The surface covered by this nanobody consisted of a β-strand, a neighboring helix and a long C-terminal tail, all belonging to a methyltransferase type 11 domain-containing protein.

Target sequence: MDLSHYRASSAERERAGSLLSLIPAAGKLALDIGARDGHFSLLLAERFDRVIALDLTLPRISHPRVECVAGNAAALPYEDNAIDLVFCAEVLEHIPPPLLSRVCGELERVCRGTLVIGVPYKQDLRFGRTTCYTCRQTNPPWGHVNSFDEQRLAQLFPLCSVRTVAFAGQTTERTNALSAWLMDRAGNPYGTYVQEEPCVHCGSKLLPPPERSIAQKVLTRLAFWTRRFSDSSRPRGNWIHMAFSKAGAPPPQNREAMAHSTNGQIPGVLQ

Starting nanobody: DVQLVESGGGLVQPGGSLRLSCAASESDLSLYAMAWYRQGPGEQRELVAVIEVFGKTKYADSVKGRFTISRDNAKNMVYLLMSNLRPEDTAVYYCNRYGYEPWGQGTQVTVSS

This is the structural model for those sequences.
């Protein structure tokens, strides 16, 4: 039995559970940004009267409470404060940097209650690079063009308050400038070529790397050896999940990983 | 299971001061916005003060300028410093992860001459 496949499936269950613990127990309208195959849209439909599943390509989700929309998060076709829950997982790391503030501004604008963001935590974008063998340029792992921590995420949503920070998963991925440079020179043979995201430079599908030359094999061995000189700090998790409350919104009644749902009443709200 | 324990309540004369403390087991409070609530006799629980994850504070109008919420993340503690206490501040005080279950048992504050 291949235990690596089992461990990856377990990590995905942990990530999903962490995100679900931040979602309100009930509500009228939720927006799932980057819905793709609709996994979270269907889970949100268990709690919300209506779910909008939005992606650049029209999602194909069959559920009476789920409305599929093709759209761009940089220009959402909704009014200010129209949406009770804005859910945006595994999206912001892909947004081109010039558009990031505009996308975050739109998520915040349409939200009236809760905003949930999920992204990789302090990801070192030098680990797992690919080389595009169409245009010969290097690409970040998984097409991730942004790396986030708690402060950067909080600064992207200035009209919201950070209500909860959660961490999920673990990573042993470590690198440094020298090791990454050596790996780039070797053609990045161990990069994330299985990703669906295209080359960030030319838009071509990433091809499997060619067989390495002897020089490239030496470079990869040196790159692995130099990783021993990487920062030994351990991040708090592989993913960070943050729940935000829009200013003036009451705290939602949530189920979280460590709390019991024995009292459904929230006593009050401060402005 | 998360357990919240409030302490520091007691009997105090009008104009006096008390400092309430909140400790948690099995929860890292630094990851949560934290709040103090109070419940007077025959009344519903009301929100008194909030401290956000990154330190911004908010207060009910009735306690502004008299109460100060603070946190010490290294000790996993949240505090409420109550000054210039009034008889209407008499209540059971609860700390909470801003609306999440569970609730602690609270600590009684009684302001009486």
């Amino acid at each position: 039995m291949d235990l690596s496949h089992y461990r990856a499936s377990s990590a995905e269950r942990e990530r999903a559970g962490s995100l679900l613990s931040l979602i309100p127990a009930a509500g009228k309208l939720a927006l799932d940004i980057g819905a793709r195959d609709g996994h979270f849209s269907l889970l949100l439909a268990e709690r919300f009267d209506r779910v909008i599943a939005l992606d650049l390509t029209l999602p194909r989700i069959s559920h009476p409470r789920v409305e599929c929309v093709a759209g761009n998060a940089a220009a959402l076709p909704y009014e200010d404060n129209a949406i009770d829950l804005v859910f945006c997982a595994e999206v912001l790391e892909h947004i081109p940097p010039p558009l990031l503030s505009r996308v975050c501004g739109e998520l915040e604008r349409v939200c009236r209650g809760t905003l949930v963001i999920g992204v990789p935590y302090k990801q070192d974008l030098r680990f797992g690079r690919t080389t595009c063998y169409t245009c010969r340029q290097t690409n970040p792992p998984w097409g991730h063009v942004n790396s986030f921590d708690e402060q950067r995420l909080a600064q992207l949503f200035p009209l919201c308050s950070v209500r909860t920070v959660a961490f999920a998963g673990q990573t042993t991925e470590r690198t440094n400038a020298l090791s990454a440079w050596l790996m780039d020179r070797a053609g990045n043979p161990y990069g994330t070529y299985v990703q669906e995201e295209p080359c960030v430079h030319c838009g071509s599908k990433l091809l499997p790397p060619p067989e390495r030359s002897i020089a490239q094999k030496v470079l990869t061995r040196l790159a692995f050896w130099t990783r021993r000189f990487s920062d030994s700090s351990r991040p708090r998790g592989n993913w960070i999940h943050m729940a935000f409350s829009k200013a003036g919104a009451p705290p939602p009644q949530n189920r979280e990983a460590m709390a019991h749902s024995t009292n459904g009443q929230i006593p009050g709200v401060l402005q | 299971d998360v357990q919240l324990v409030e302490s520091g309540g007691g009997l105090v004369q009008p104009g006096g001061s008390l400092r309430l403390s909140c400790a948690a087991s099995e929860s890292d409070l630094s990851l949560y916005a934290m709040a103090w609530y109070r419940q007077g006799p025959g009344e519903q629980r009301e929100l008194v003060a909030v401290i956000e994850v990154f330190g911004k504070t908010k207060y009910a109008d009735s306690v502004k300028g008299r109460f100060t919420i603070s946190r010490d993340n290294a000790k996993n503690m949240v505090y409420l410093l109550m000054s210039n206490l009034r008889p209407e501040d008499t209540a059971v005080y609860y700390c909470n992860r801003y609306g999440y279950e569970p609730w602690g048992q609270g600590t009684q504050v009684t302001v009486s001459s």

Nothing was measured in a laboratory: all structures were computed, and each effect was judged from how a prediction model rated the interface. Residues are numbered sequentially along each chain, not by an antibody scheme.

At the outset, the binder's CDR1 formed backbone hydrogen bonds with target Arg163 and Val165 on the strand. CDR2 reached the helix at target Glu150 and Ala154, while CDR2, CDR3 and the framework all touched the tail. Each candidate was built from the best design so far, called the template, and compared with it.

The first candidate combined Ala33→Met in CDR1 with Glu101→Tyr in CDR3. Ala33 had lain against target Arg163 and bonded to its backbone, and Glu101 had touched target Ser261. Predicted binding was stronger, and this became the template. Met33 kept the Arg163 contacts, while Tyr101 met target Ala257 and His260. An aromatic ring may suit that part of the tail better than a carboxylate, although either substitution could have supplied the gain.

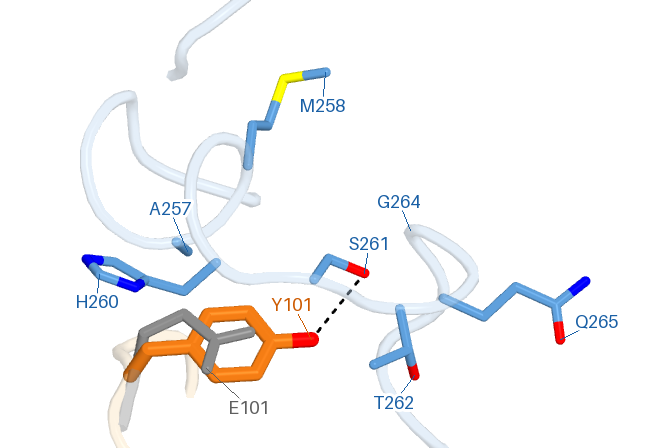
Glu101→Tyr near target Ala257, His260 and Ser261, with the old side chain gray, the new one orange and target residues blue. These views use one predicted model apiece and draw its polar contacts as dashes; the text counts only contacts that most of the models share.

Next came Leu31→Arg and Gly99→Asp. Leu31 had rested on target Val165 and shared a backbone hydrogen bond with it; Gly99 had only grazed target Arg163 and the tail. The modelled interface improved, and both were kept. Arg31 retained the backbone bond and leaned on target Phe167, while Asp99 formed a salt bridge with Arg163 and reached target Pro252 and Asn254. These additions may have outweighed the loss of binder Asp28's salt bridge to target Arg236 and binder Tyr100's contacts with the strand.

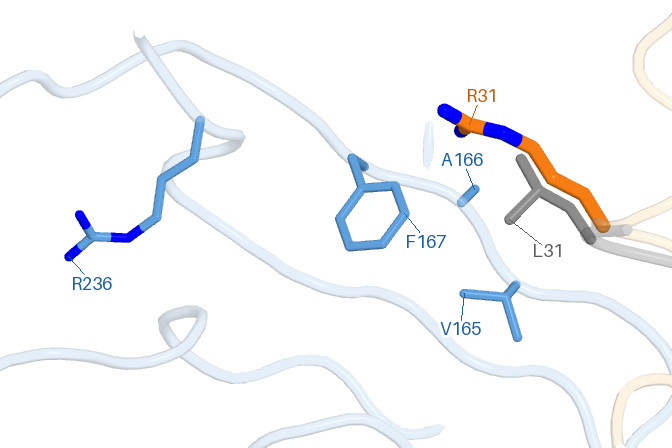
Leu31→Arg beside target Val165 and Phe167.

Tyr98→Arg replaced a CDR3 ring that sat against target Pro251. It was predicted to destabilize the complex and was dropped. Arg98 still reached the proline, but binder Asp99 lost its salt bridge and binder Tyr101 left target Ala257, suggesting that the ring had helped to position the loop.

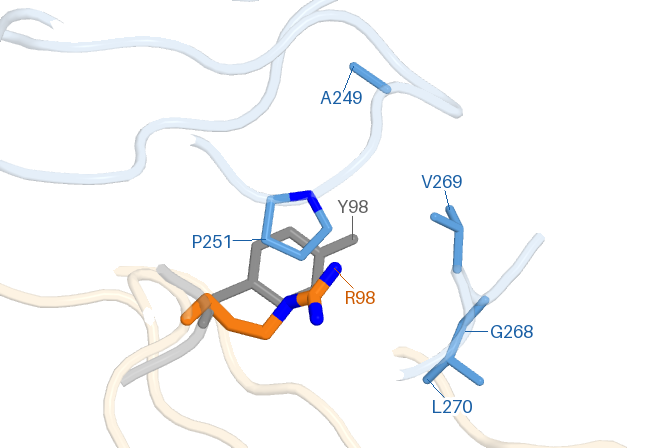
Tyr98→Arg near target Pro251.

Tyr32→His, Val53→Arg, Tyr59→Asn and Tyr100→Phe were tried together. The original residues had touched target Thr164, Val162, Leu270 (faintly) and Glu256, respectively. Predicted binding was far weaker, and the model could not place the nanobody reliably. A long, charged arginine may fit poorly against Val162, but no single substitution could be blamed.

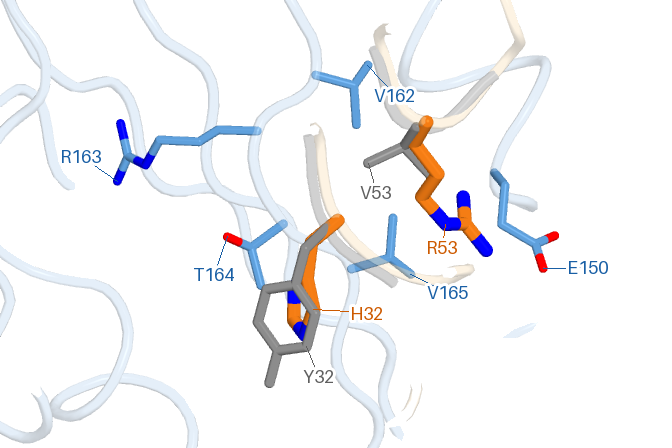
Val53→Arg and Tyr32→His, overlaid on the template's pose, near target Val162 and Thr164.

Glu52→Asp shortened a CDR2 side chain that had hydrogen-bonded to target Ser161. This was predicted to be helpful, and the candidate became the template. The nanobody repositioned, with Asp52 touching Ser161 and bonding to the backbone of target Val162. Binder Val53 gained its own backbone bond to Val162, and binder Phe54 reached target Gln151, though some tail contacts were lost. Keeping the charge while removing one methylene probably let CDR2 settle closer to the strand.

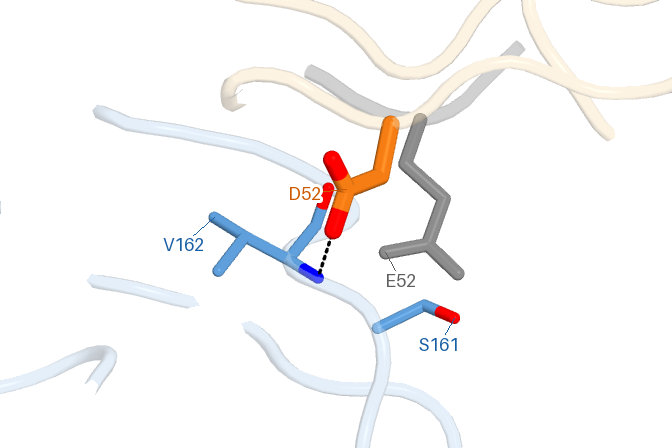
Glu52→Asp beside target Ser161 and Val162.

Another candidate paired Phe54→Gly with Lys56→Glu. Phe54 had nestled among target Glu150, Gln151, Ala154 and Val162, and Lys56 had hydrogen-bonded to the backbone of target Pro158 and Cys160. The modelled interface deteriorated sharply. The binder moved, and neither new residue held a lasting contact. Glycine has no side chain to fill the space between helix and strand, and glutamate cannot donate hydrogen bonds to backbone carbonyls, so both may have contributed.

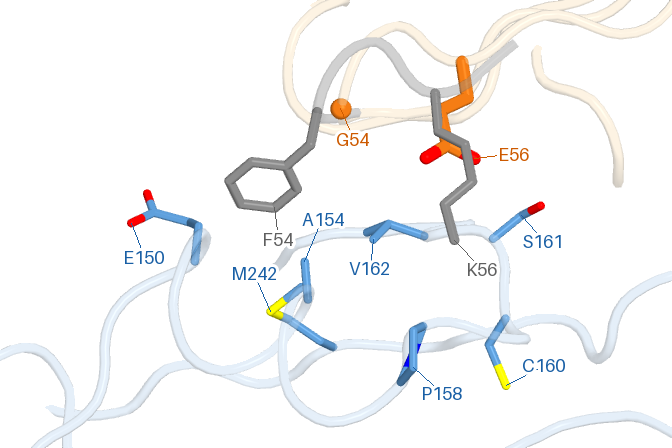
Phe54→Gly and Lys56→Glu near target Glu150, Ala154, Pro158, Cys160 and Val162.

Tyr32→Phe, Asp52→Asn, Phe54→Tyr and Tyr98→Met altered the residues facing target Thr164, Ser161 and Val162, the helix, and Arg163, respectively. Together they were predicted to be very harmful, and no dependable binding mode emerged. Most were chemically modest changes, a reminder that similar side chains need not be interchangeable, but the cause remained unresolved.

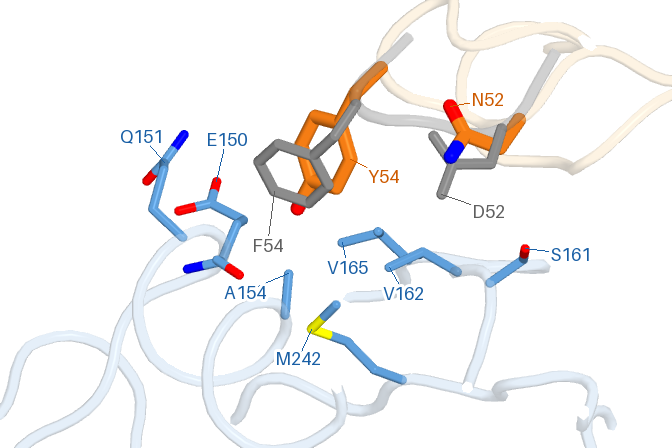
Phe54→Tyr and Asp52→Asn near target Glu150, Ala154, Ser161 and Val162.

Met33→Asp and Lys56→Asp introduced acidic side chains. Met33 had covered target Ser161 and Arg163, while Lys56 had bonded to the backbone of target Pro158 and Cys160. The pair was predicted to destabilize the complex severely, leaving its geometry uncertain. Placing aspartate near an arginine evidently did not suffice, perhaps because methionine's packing or lysine's hydrogen bonds mattered more.

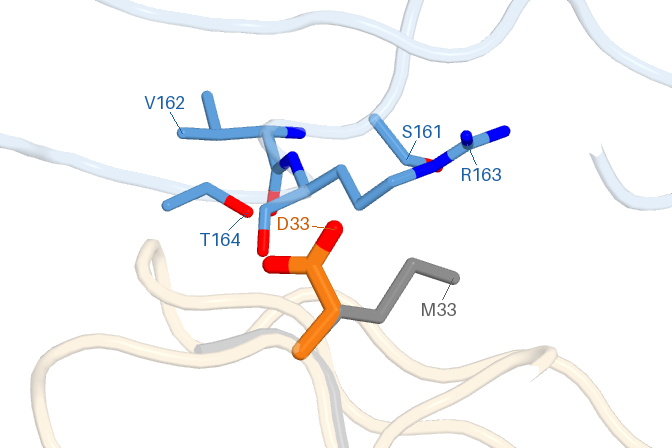
Met33→Asp, overlaid on the template's pose, beside target Ser161 and Arg163.

Lys58→Ala trimmed a CDR2 residue that had merely brushed target Ala247 and Gly248. It was predicted to be harmless but no real improvement, so the template stayed unchanged. The binder shifted and Ala58 touched target Leu270. The lysine had apparently contributed little.

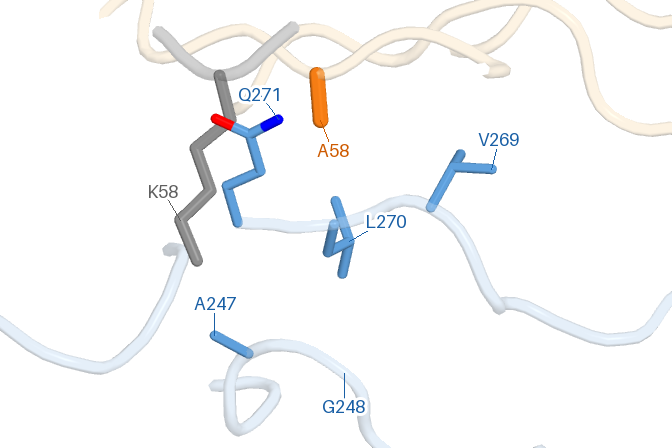
Lys58→Ala near target Ala247, Gly248 and Leu270.

Lys58→Ala then reappeared with Phe54→Met, Tyr59→Thr and Tyr100→Trp. Phe54 had occupied the site between helix and strand, Lys58 had made only glancing contacts, and neither tyrosine had engaged the target consistently. This combination was predicted to stabilize the complex, and all of it was carried forward. Met54 kept the phenylalanine's partners and Ala58 met target Pro267, while Thr59 and Trp100 only skimmed the tail. In the rearranged complex, framework Arg45 and Leu47 formed backbone hydrogen bonds with target Asn263, and binder Asp52 reached target Leu270. Binder Lys56 now lay against target Leu270 and Gln271. The new grip on the tail may explain the gain, which could not be assigned to one substitution.

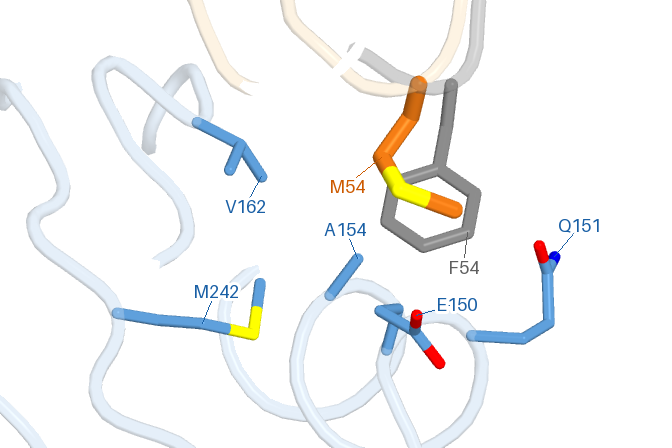
Phe54→Met among target Glu150, Gln151, Ala154 and Val162.

Lys56→Phe, Thr59→Met, Trp100→Ile and Tyr101→Thr followed. Lys56 had contacted the end of the tail and Tyr101 target His260, whereas Thr59 and Trp100 had been marginal. Predicted binding fell steeply. Phe56, Met59 and Thr101 found no stable partners, Ile100 made only light contact, and the framework's backbone bonds to target Asn263 vanished as the binder moved. A loosened hold on the tail was the likely cost.

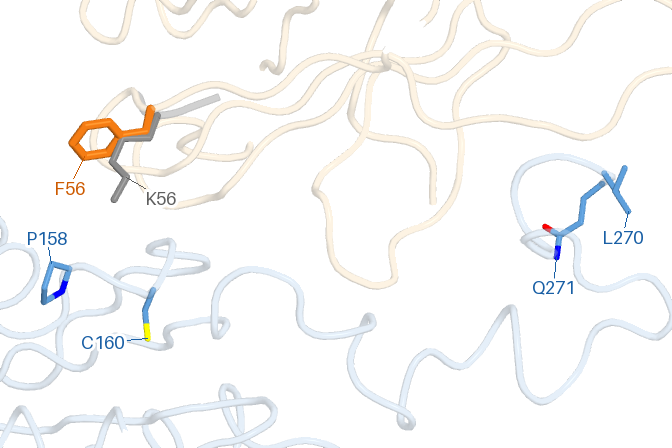
Lys56→Phe near target Pro158, Cys160, Leu270 and Gln271.

The next set was Tyr32→Val, Asp52→Lys, Lys56→Arg and Tyr101→Ile. Tyr32 had touched target Thr164, Asp52 had bonded to the backbone of target Val162, and Lys56 and Tyr101 had rested on the tail. The modelled interface deteriorated greatly, with no credible placement of the binder. Lengthening position 52 and reversing its charge was a plausible culprit, though the other substitutions could also have mattered.

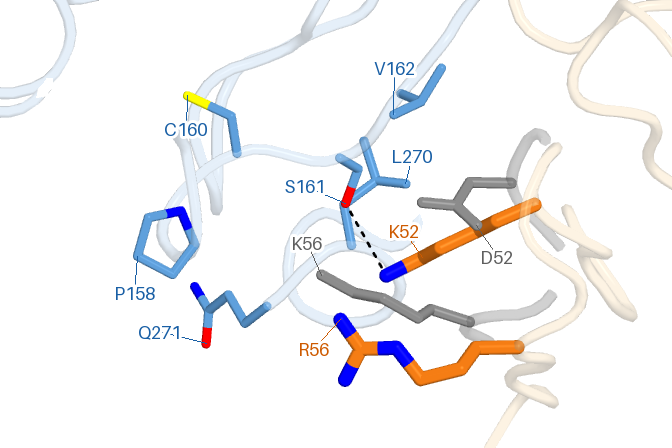
Asp52→Lys and Lys56→Arg near target Ser161, Val162, Leu270 and Gln271.

Arg31→Glu was tested with Val50→Ile. Arg31 had lain on target Phe167 while bonding to the backbone of target Val165, and Val50 had touched target Leu270. Predicted binding was much weaker. Glu31 preserved the backbone bond but exchanged Phe167 for Val165 as its packing partner, and Ile50 lost Leu270. An aromatic face generally suits arginine better than glutamate, and position 50 may have had little tolerance for extra bulk.

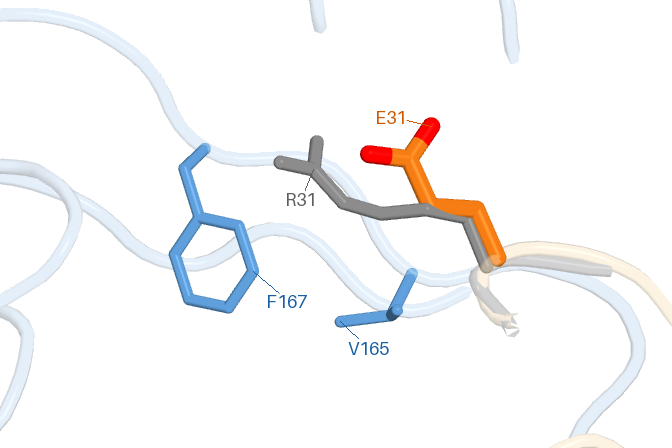
Arg31→Glu beside target Val165 and Phe167.

Met54→Tyr and Lys56→Ser changed the residues contacting, respectively, the helix with target Val162 and the tail at target Leu270 and Gln271. They were predicted to be strongly harmful, and the model settled on no trustworthy arrangement. Both candidates containing Tyr54 had now fared badly, hinting that its hydroxyl was unwelcome, but neither tested it alone.

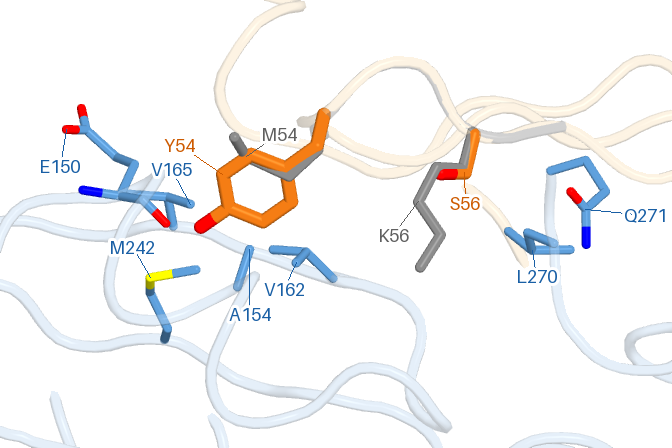
Met54→Tyr and Lys56→Ser, overlaid on the template's pose, near target Glu150, Ala154, Val162 and Leu270.

Asp99→Gly and Trp100→Tyr restored the starting residues at these CDR3 positions. Asp99 had contacted target Pro251, and Trp100 had just reached target Glu256. The reversion was predicted to destabilize the complex substantially. Gly99 only brushed the tail, and Tyr100 had no persistent partner. Such small contact changes did not explain so large an effect, although glycine may have made the loop more flexible.

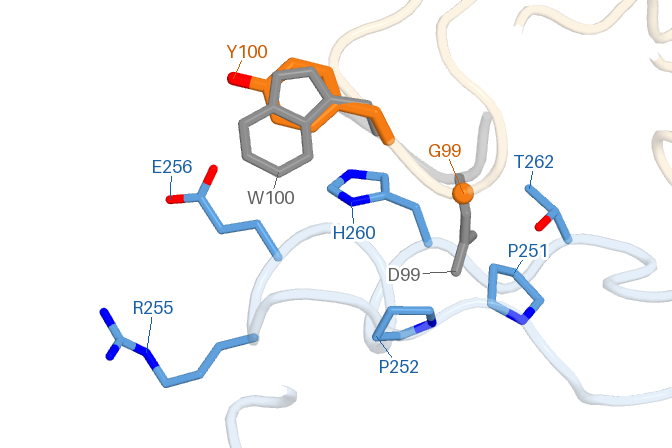
Asp99→Gly and Trp100→Tyr near target Pro251, Pro252 and Glu256.

Met33→His and Asp99→Asn replaced residues touching target Arg163 and Pro251, respectively. Predicted binding dropped markedly, and the binder's position became unreliable. A polar ring may have substituted poorly for flexible methionine, or the charge at position 99 may have mattered; this pair could not separate the two.

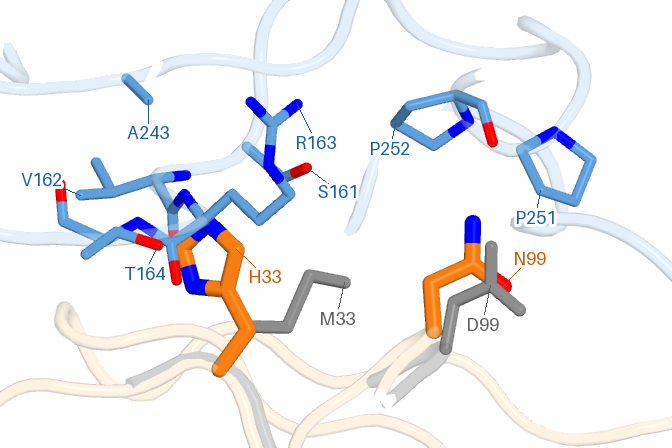
Met33→His and Asp99→Asn, overlaid on the template's pose, near target Arg163 and Pro251.

Val50→Met lengthened the side chain lying against target Leu270. The modelled interface deteriorated, and the template was retained. Met50 lost that contact, the binder shifted, and the framework bonds to target Asn263 disappeared, although binder Lys56 regained target Pro158. As with isoleucine, a larger residue seemed unable to keep Leu270 in place.

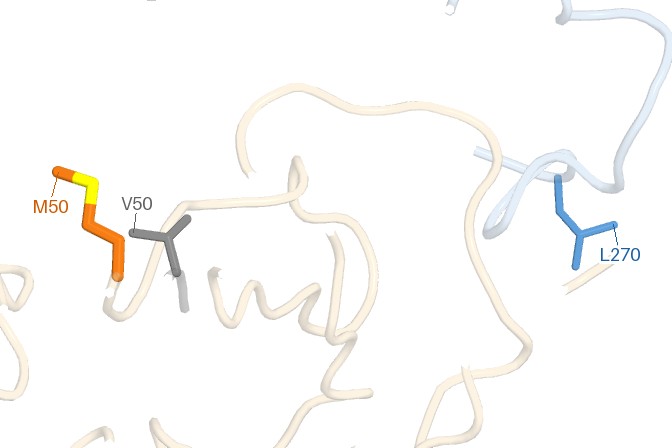
Val50→Met beside target Leu270.

The best design overall was therefore the template that introduced Met54. It carried Leu31→Arg, Ala33→Met, Glu52→Asp, Phe54→Met, Lys58→Ala, Tyr59→Thr, Gly99→Asp, Tyr100→Trp and Glu101→Tyr. Its interface was modelled with confidence, and its predicted binding was far stronger than that of the starting nanobody.

Final nanobody: DVQLVESGGGLVQPGGSLRLSCAASESDLSRYMMAWYRQGPGEQRELVAVIDVMGKTATADSVKGRFTISRDNAKNMVYLLMSNLRPEDTAVYYCNRYDWYPWGQGTQVTVSS

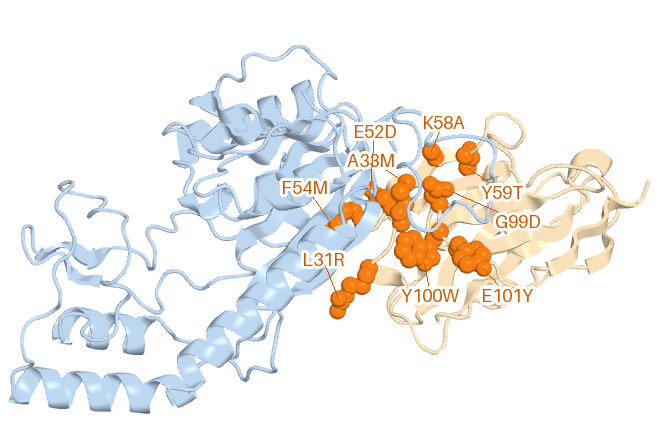
The whole final complex, with the target pale blue, the binder pale orange and side chains that differ from the start as orange spheres.

Overall, the predictions favored a binder that paired with the target's strand through backbone hydrogen bonds, from binder positions 31, 33 and 53 to target Val165, Arg163 and Val162. Around those bonds, the best design placed Arg31 on target Phe167, Tyr32 on Thr164 and Met33 on Arg163. The best-isolated gain was the short, acidic Asp52 beside the strand. Position 54 appeared to need a sizeable nonpolar side chain, methionine or phenylalanine, against the helix.

Along the tail, the predictions favored a compact Val50 against target Leu270, Tyr101 against His260, Asp99 near Pro251, tyrosine over arginine at position 98, and framework backbone bonds to target Asn263. Alanine sufficed at position 58. Tail contacts varied between models, so their details were less certain.

The clearest things to avoid were Arg98 and a larger residue at position 50. Candidates that replaced Lys56, Tyr32, Met33 or Asp99, or put glycine or tyrosine at position 54, were also all predicted to bind far more weakly, but each carried other substitutions, so those warnings remained provisional.